How do you get a grip on a protein surface that is mostly polar? Our target is a HEAT repeat domain-containing protein from Clostridiaceae, and the site is a helical patch of charged groups, amides and hydroxyls with a few greasy side chains among them. A binder must pay for the water it displaces there. All structures and outcomes that follow are computed, and no experiment backs them.

The target sequence is MFGSSKGATTEALEKLVQKGKWDKIKKSYLNADAETKVHLAEACASAVGDDSSNVLMALLDSPEDEVKTAALKSLAKVGNDHCVSRIQQMLTSISPDKTALRGEVQTTLQALRGKQ

We begin with this 93-residue minibinder: KKKKKKKTSKRELKRISKELDFYEKIIKNLSKLIEAIKKSGKSSKAALAEIRELLFFVREDLEKIEQQYPEFKERAQSLLQRIKQLMEILRQQ

Computed backbone of the complex, before any changes:
Amino acid sequence: MFGSSKGATTEALEKLVQKGKWDKIKKSYLNADAETKVHLAEACASAVGDDSSNVLMALLDSPEDEVKTAALKSLAKVGNDHCVSRIQQMLTSISPDKTALRGEVQTTLQALRGKQ
Amino acid sequence: KKKKKKKTSKRELKRISKELDFYEKIIKNLSKLIEAIKKSGKSSKAALAEIRELLFFVREDLEKIEQQYPEFKERAQSLLQRIKQLMEILRQQ
């Protein structure tokens, strides 16, 4: 199975983000387990820029709601106008029953529009 | 020799193309949802208000793309025309 911190911790992934190791991040961690992907989403909040935003948007494709939520929270902090269309698209495909996730989407959109 | 356009525009053009892909999906999905609401005969003011608000923001973003990116002017105009049609349908609801 897996250990809670055996793989990549948020701190370890933050070092990769800060060093700009985006090819390694995409190759090694975008398709990892949910816990690691949550850590990756959190780590991406330590960097502003297209590479960080693109990884976060790719994490929105993850099936796990906790990964989507973590990615949205980080996009609210470091995302830009180019993220908006992808996040808006989520509203057209998320089940109405998922009120918490839909609320997070709306909160993130509001934060991105308020920055600009 | 406007290097600023050439250096950032290839990367940015790819990004704008992806944004337009998402807007097209949004417009397509909203068109289906509007049609389903009309056929059901059930009025859902909250759902229609959410759709209207989303179309408004998508329209504004597409207008910026139309103005700023000649490479995508025709594509943005096409999507804007679809939004105009959907907005008119919603006005009649």

It has no reliably predicted placement on the target. Each mutant is built from, and compared with, the best design so far, which we call the reference.

## Y69S

Y69S, in a binder loop, ranks worse. It trades an aromatic ring for a small hydroxyl side chain, but neither version docks convincingly, so contacts cannot tell us why.

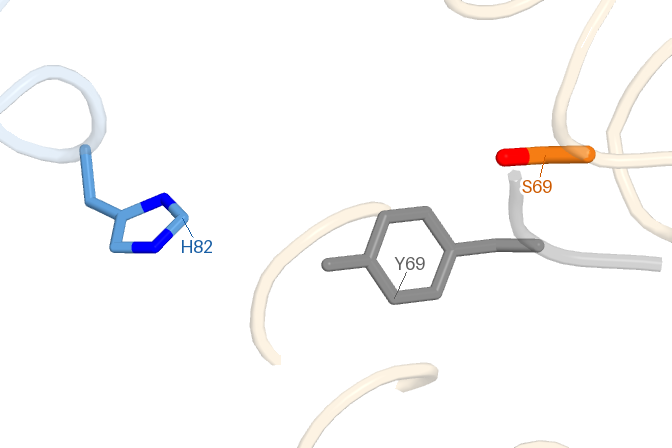
Y69S near target His82, with the old side chain in gray, the new one in orange and target residues in blue. Throughout, dashed lines are the polar contacts of just the one model drawn; the text follows the consensus of the predictions, so the two can differ.

## R11N, K25Y and D61E

R11N and K25Y in binder helix 1, with D61E in helix 2, come out behind in the prediction. Two positive charges go and an acid lengthens, but there is still no trustworthy interface to interpret.

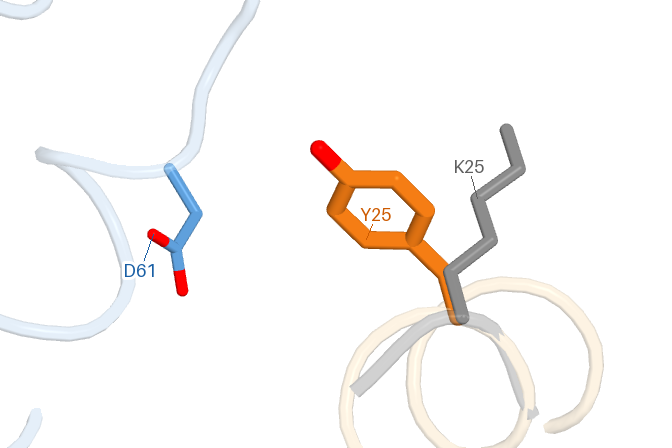
K25Y near target Asp61, with the old binder laid onto the new pose.

## F22Y

F22Y, in helix 1, is predicted to bind far better and becomes the reference. The binder now takes a definite position, with Tyr22 against target Ser85, Arg86 and Gln89. The added hydroxyl plausibly suits the ring to these polar neighbors, although no specific hydrogen bond appears.

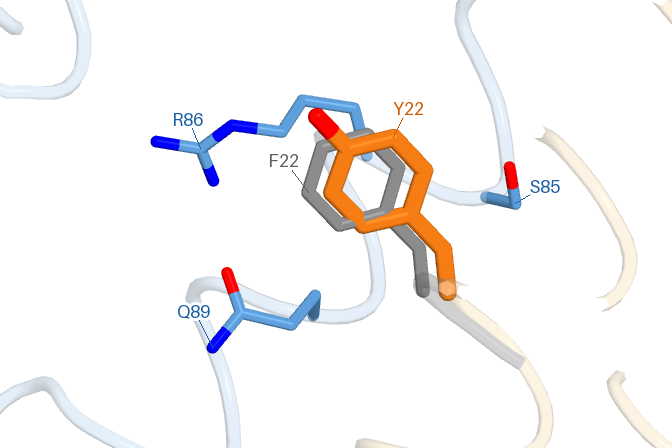
F22Y with target Ser85, Arg86 and Gln89.

## N29K

N29K, in helix 1, ranks about the same and is not kept. Binder Asn29 touches target Thr92 and hydrogen-bonds to it. Lysine keeps only the touch, so that bond seems dispensable.

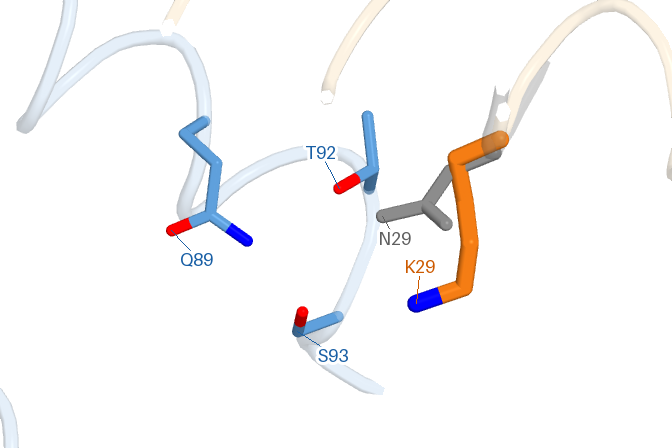
N29K with target Gln89, Thr92 and Ser93.

## N29L

N29L is predicted to destabilize the complex severely. The binder loses its defined placement, and with it the bond to target Thr92. Since lysine does without that bond, the likelier trouble is leucine's branched, wholly nonpolar side chain in a polar spot.

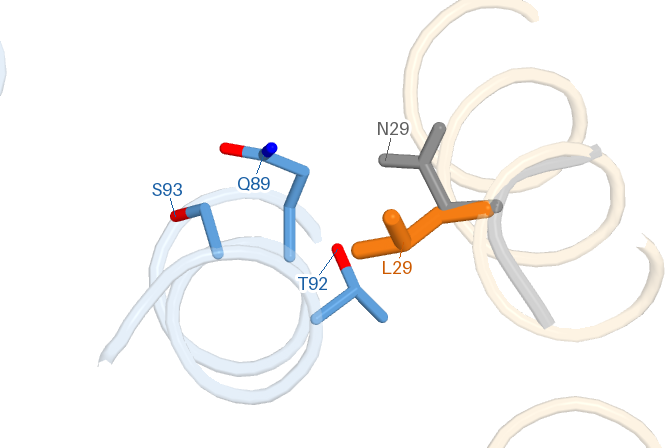
N29L laid onto the earlier pose, with target Gln89, Thr92 and Ser93.

## E53R

E53R, in helix 2, ranks far worse, and the docking becomes uncertain. Binder Glu53 has no lasting partner on the target, so direct contacts do not explain the cost of reversing its charge.

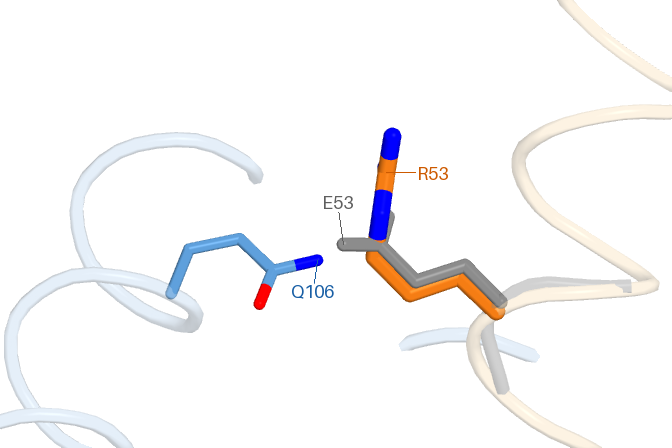
E53R laid onto the earlier pose, near target Gln106.

## E50K

E50K, also in helix 2, is computed to be highly unfavorable. Binder Glu50 forms a salt bridge with target Arg102, whereas the mutant finds no dependable fit. Presumably lysine turns that attraction into repulsion.

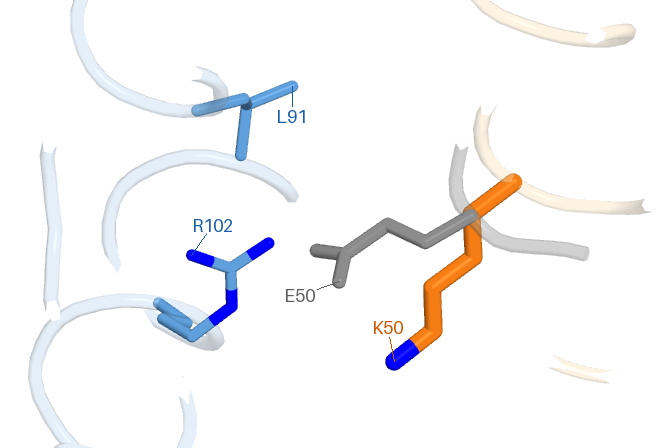
E50K with target Leu91 and Arg102.

## R11K

R11K, in helix 1, leaves the prediction essentially level, and the reference stands. Both side chains form a salt bridge with target Asp50, suggesting that either positive group will serve.

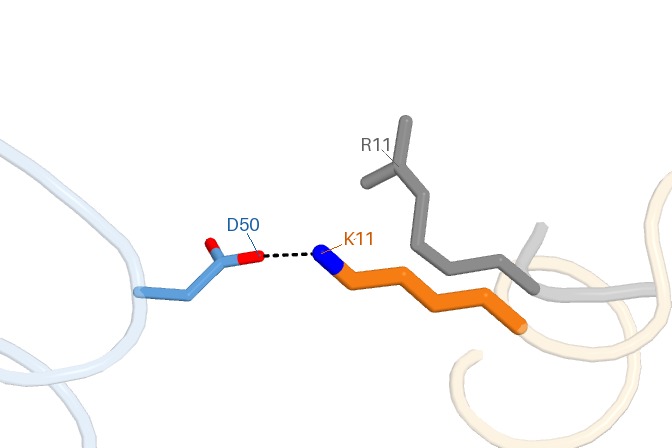
R11K with target Asp50.

## R15M and I26A

R15M and I26A, both in helix 1, come out ahead in the prediction and are carried forward. Met15 still rests on target His82 but gives up arginine's hydrogen bond to it and the salt bridge to target Asp50. Ile26 touches target Gln88, Gln89 and Thr92, while the smaller alanine reaches only Gln89.

Meanwhile, binder Glu19 gains contact with target Ser85, binder Tyr23 hydrogen-bonds to target Gln88, and binder Lys25 meets target Gln89. Less bulk may let the helix settle differently, but we cannot credit either replacement alone.

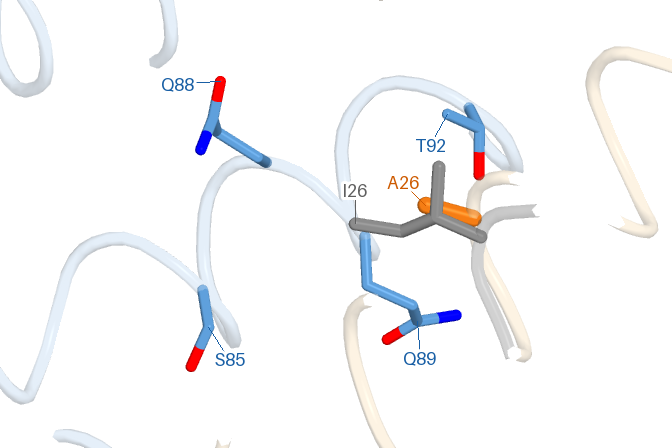
I26A with target Ser85, Gln88, Gln89 and Thr92.

## Y22Q

Y22Q is predicted to bind much worse. The helix 1 tyrosine lies across target Ser85, Arg86 and Gln89, and with glutamine the binder has no clear seat. Polarity alone seems insufficient, and recalling phenylalanine, so does a bare ring.

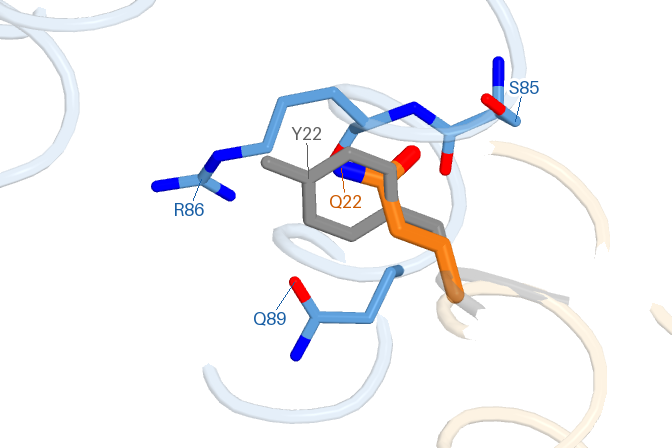
Y22Q laid onto the earlier pose, with target Ser85, Arg86 and Gln89.

## R11K, Y23S and D61H

R11K and Y23S in helix 1, with D61H in helix 2, are predicted to stabilize the complex, and this mutant becomes the reference. Binder Arg11 by now only grazes target Asp50, and lysine restores the salt bridge. Ser23 merely brushes target Ser85, where tyrosine lay against it. Binder Tyr23 and Asp61 both surrender hydrogen bonds to target Gln88, and the new His61 leans on target Val84.

Target Gln88 now meets binder Val58 and makes a backbone hydrogen bond with binder Phe57, while binder Glu19 gains one with target Ser85. Perhaps the changes make room for helix 2, though the credit belongs to the set.

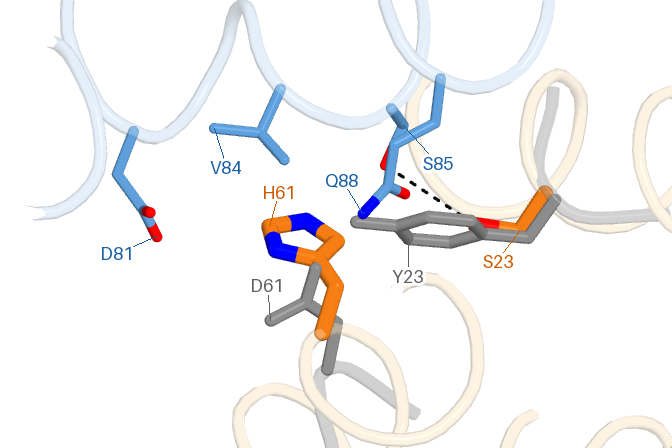
D61H and Y23S with target Asp81, Val84, Ser85 and Gln88.

## E19T and F57I

E19T in helix 1 and F57I in helix 2 rank far worse, leaving no credible docking. Binder Glu19 hydrogen-bonds to target His82 and Ser85, and binder Phe57 lies against target Arg113 besides bonding to Gln88. Shorter, branched side chains may disturb either site.

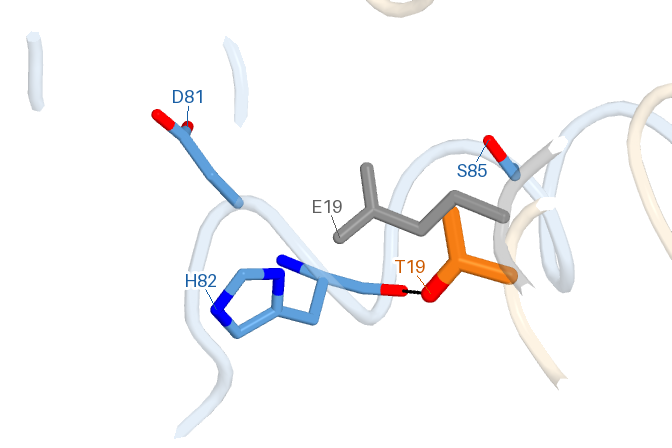
E19T with target Asp81, His82 and Ser85.

## E19D

E19D is computed to be strongly unfavorable. Aspartate retains the hydrogen bonds to target His82 and Ser85, but its snug contact shifts from His82 to Ser85, and binder Lys64 loses its salt bridge to target Asp81. A shorter acid may keep its bonds only by shifting the interface.

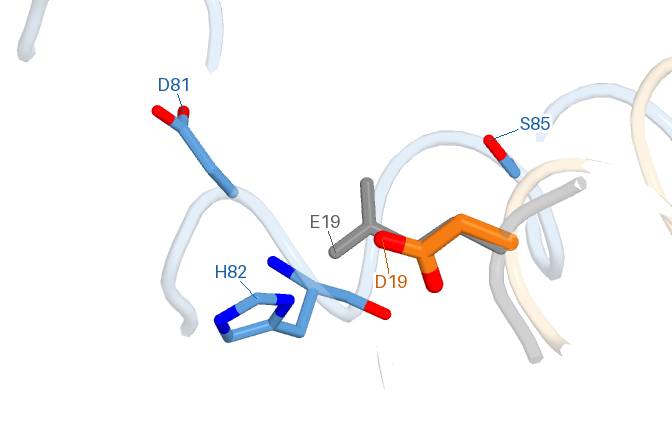
E19D with target Asp81, His82 and Ser85.

## A26L, L54V and H61Y

A26L in helix 1, with L54V and H61Y in helix 2, falls far behind in the prediction, and the placement becomes unreliable. Side chains grow beside target Gln89 and Val84, while the one covering target Leu91 and Thr92 shrinks. Crowding, lost coverage or both could be responsible.

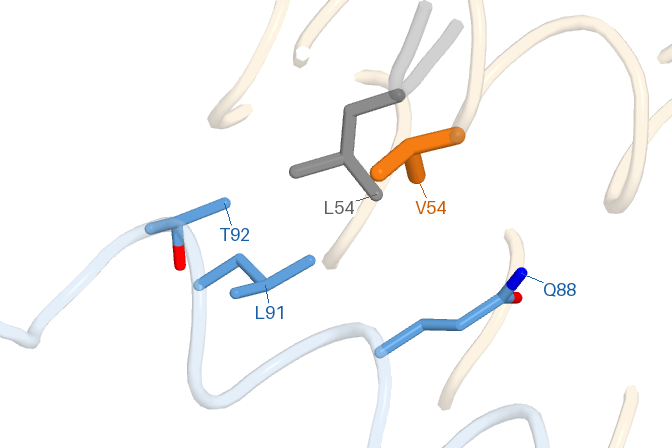
L54V with target Gln88, Leu91 and Thr92.

## M15E, E19T and A26S

M15E, E19T and A26S, all in helix 1, are predicted to destabilize the complex greatly. No convincing arrangement survives. Glutamate brings a like charge to where Met15 touches target Asp50 and His82, threonine removes the acid facing His82, and serine adds polarity beside target Gln89. We cannot separate their effects.

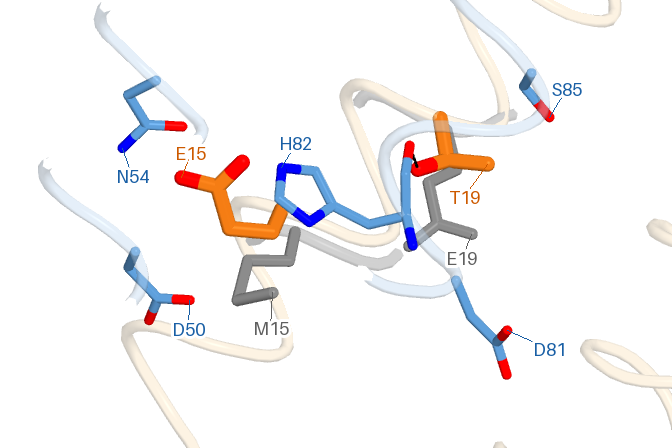
E19T and M15E with target Asp50, Asn54, Asp81, His82 and Ser85.

## E19I

E19I ranks much worse. Isoleucine touches target His82 and Ser85, but glutamate's hydrogen bonds are gone. Helix 2 suffers too: binder Leu54 leaves target Thr92, and binder Phe57 and Val58 lose their links to target Gln88. Nonpolar contact here apparently cannot hold the same alignment.

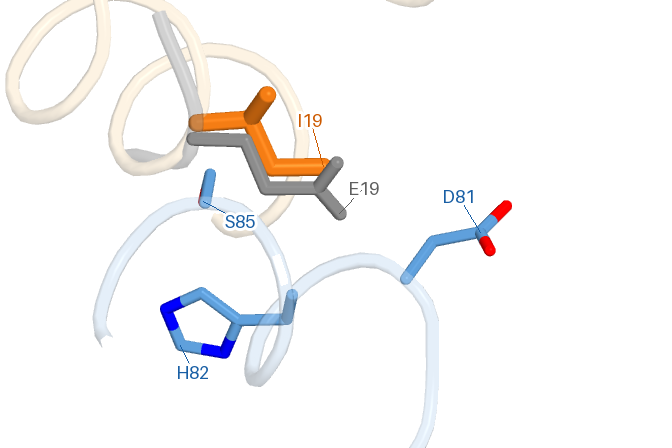
E19I with target Asp81, His82 and Ser85.

## E19N

E19N is predicted to bind worse, though by less than aspartate or isoleucine. Asparagine touches target His82 and Ser85, but its hydrogen bond goes to the His82 backbone, and the one to Ser85 disappears. Since the neutral amide fares better than the short acid, glutamate's advantage probably involves reach and bonding geometry more than charge alone.

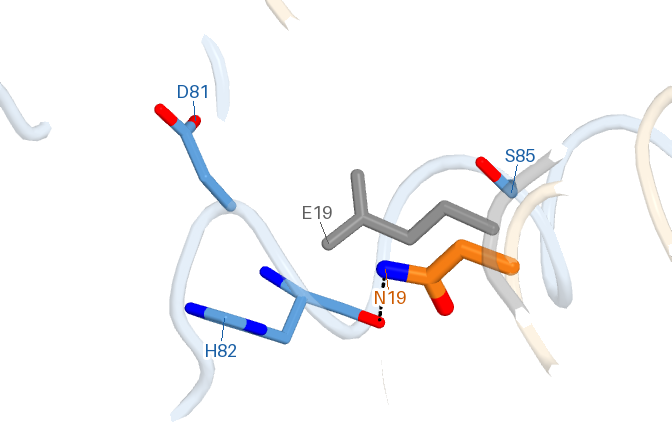
E19N with target Asp81, His82 and Ser85.

## V58R

V58R, in helix 2, comes out far behind in the prediction. Where valine simply sits against target Gln88, arginine hydrogen-bonds to it and to Ser85, and binder Phe57 and His61 pick up contacts. Yet the bonds from binder Asn29 to target Ser93 and from binder Phe57 to target Gln88 break, and binder Leu54 leaves target Thr92. The long side chain seems to win its bonds by displacing the binder.

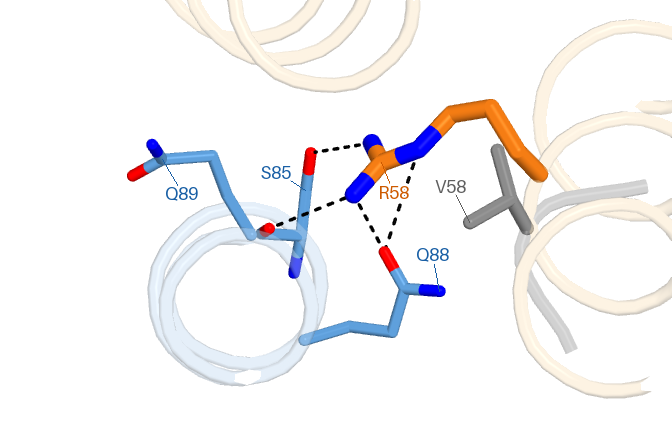
V58R with target Ser85, Gln88 and Gln89.

## M15Q, Y22L and L54I

M15Q and Y22L in helix 1, with L54I in helix 2, rank worse. Gln15 keeps target His82 but loses Asp50, and Ile54 keeps target Leu91 but loses Thr92. Leu22 holds target Ser85 and Arg86 and adds Gln89, so in this company docking survives without a ring. The lost contacts may explain the decline, but no replacement is isolated.

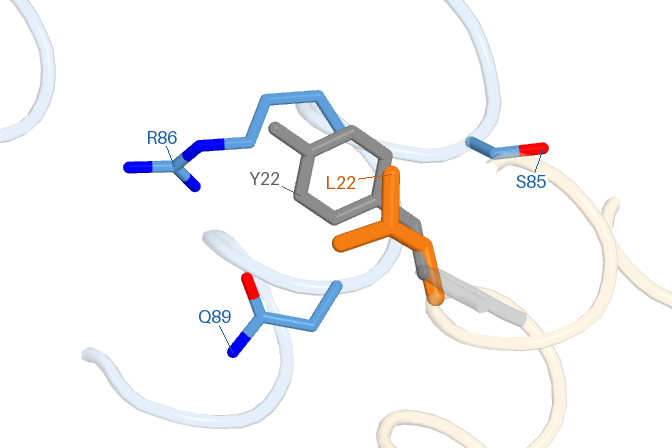
Y22L with target Ser85, Arg86 and Gln89.

## What this target wants

The best design carries F22Y, R15M, I26A, R11K, Y23S and D61H. It ranks far better than the start and has a confidently predicted interface.

Its sequence is KKKKKKKTSKKELKMISKELDYSEKAIKNLSKLIEAIKKSGKSSKAALAEIRELLFFVREHLEKIEQQYPEFKERAQSLLQRIKQLMEILRQQ

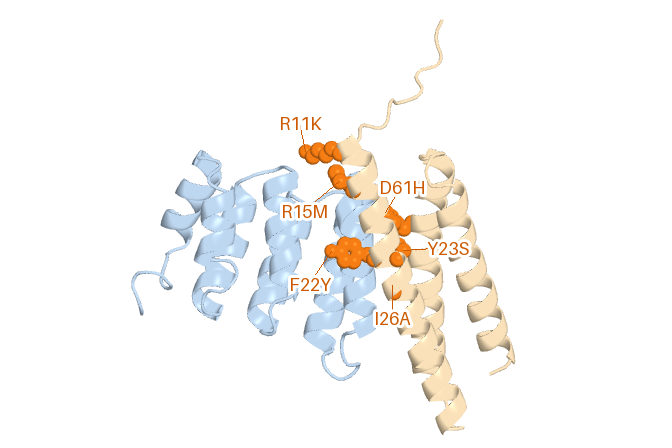
The final complex, with the target pale blue, the binder pale orange and side chains that differ from the start as orange spheres.

On binder helix 1, the predictions favor tyrosine at 22, against target Ser85 and Arg86, and a full-length glutamate at 19, bonding to target His82 and Ser85. They favor a polar residue at 29, by target Thr92 and Ser93. Methionine at 15 and small residues at 23 and 26 fit well, with support only from combined replacements.

On helix 2, the favored design sets binder Leu54 against target Leu91 and Thr92, a compact Val58 against Gln88, Phe57 against Arg113 and His61 against Val84. Opposite charges complete the interface: binder Lys11, Glu50, Glu60 and Lys64 pair with target Asp50, Arg102, Arg113 and Asp81, respectively.

The predictions argue against shortening binder Glu19 or making it greasy, against phenylalanine or glutamine at 22, leucine at 29, and reversed charges at 50 or 53. They also disfavor arginine at 58, where new hydrogen bonds come at the expense of the surrounding fit.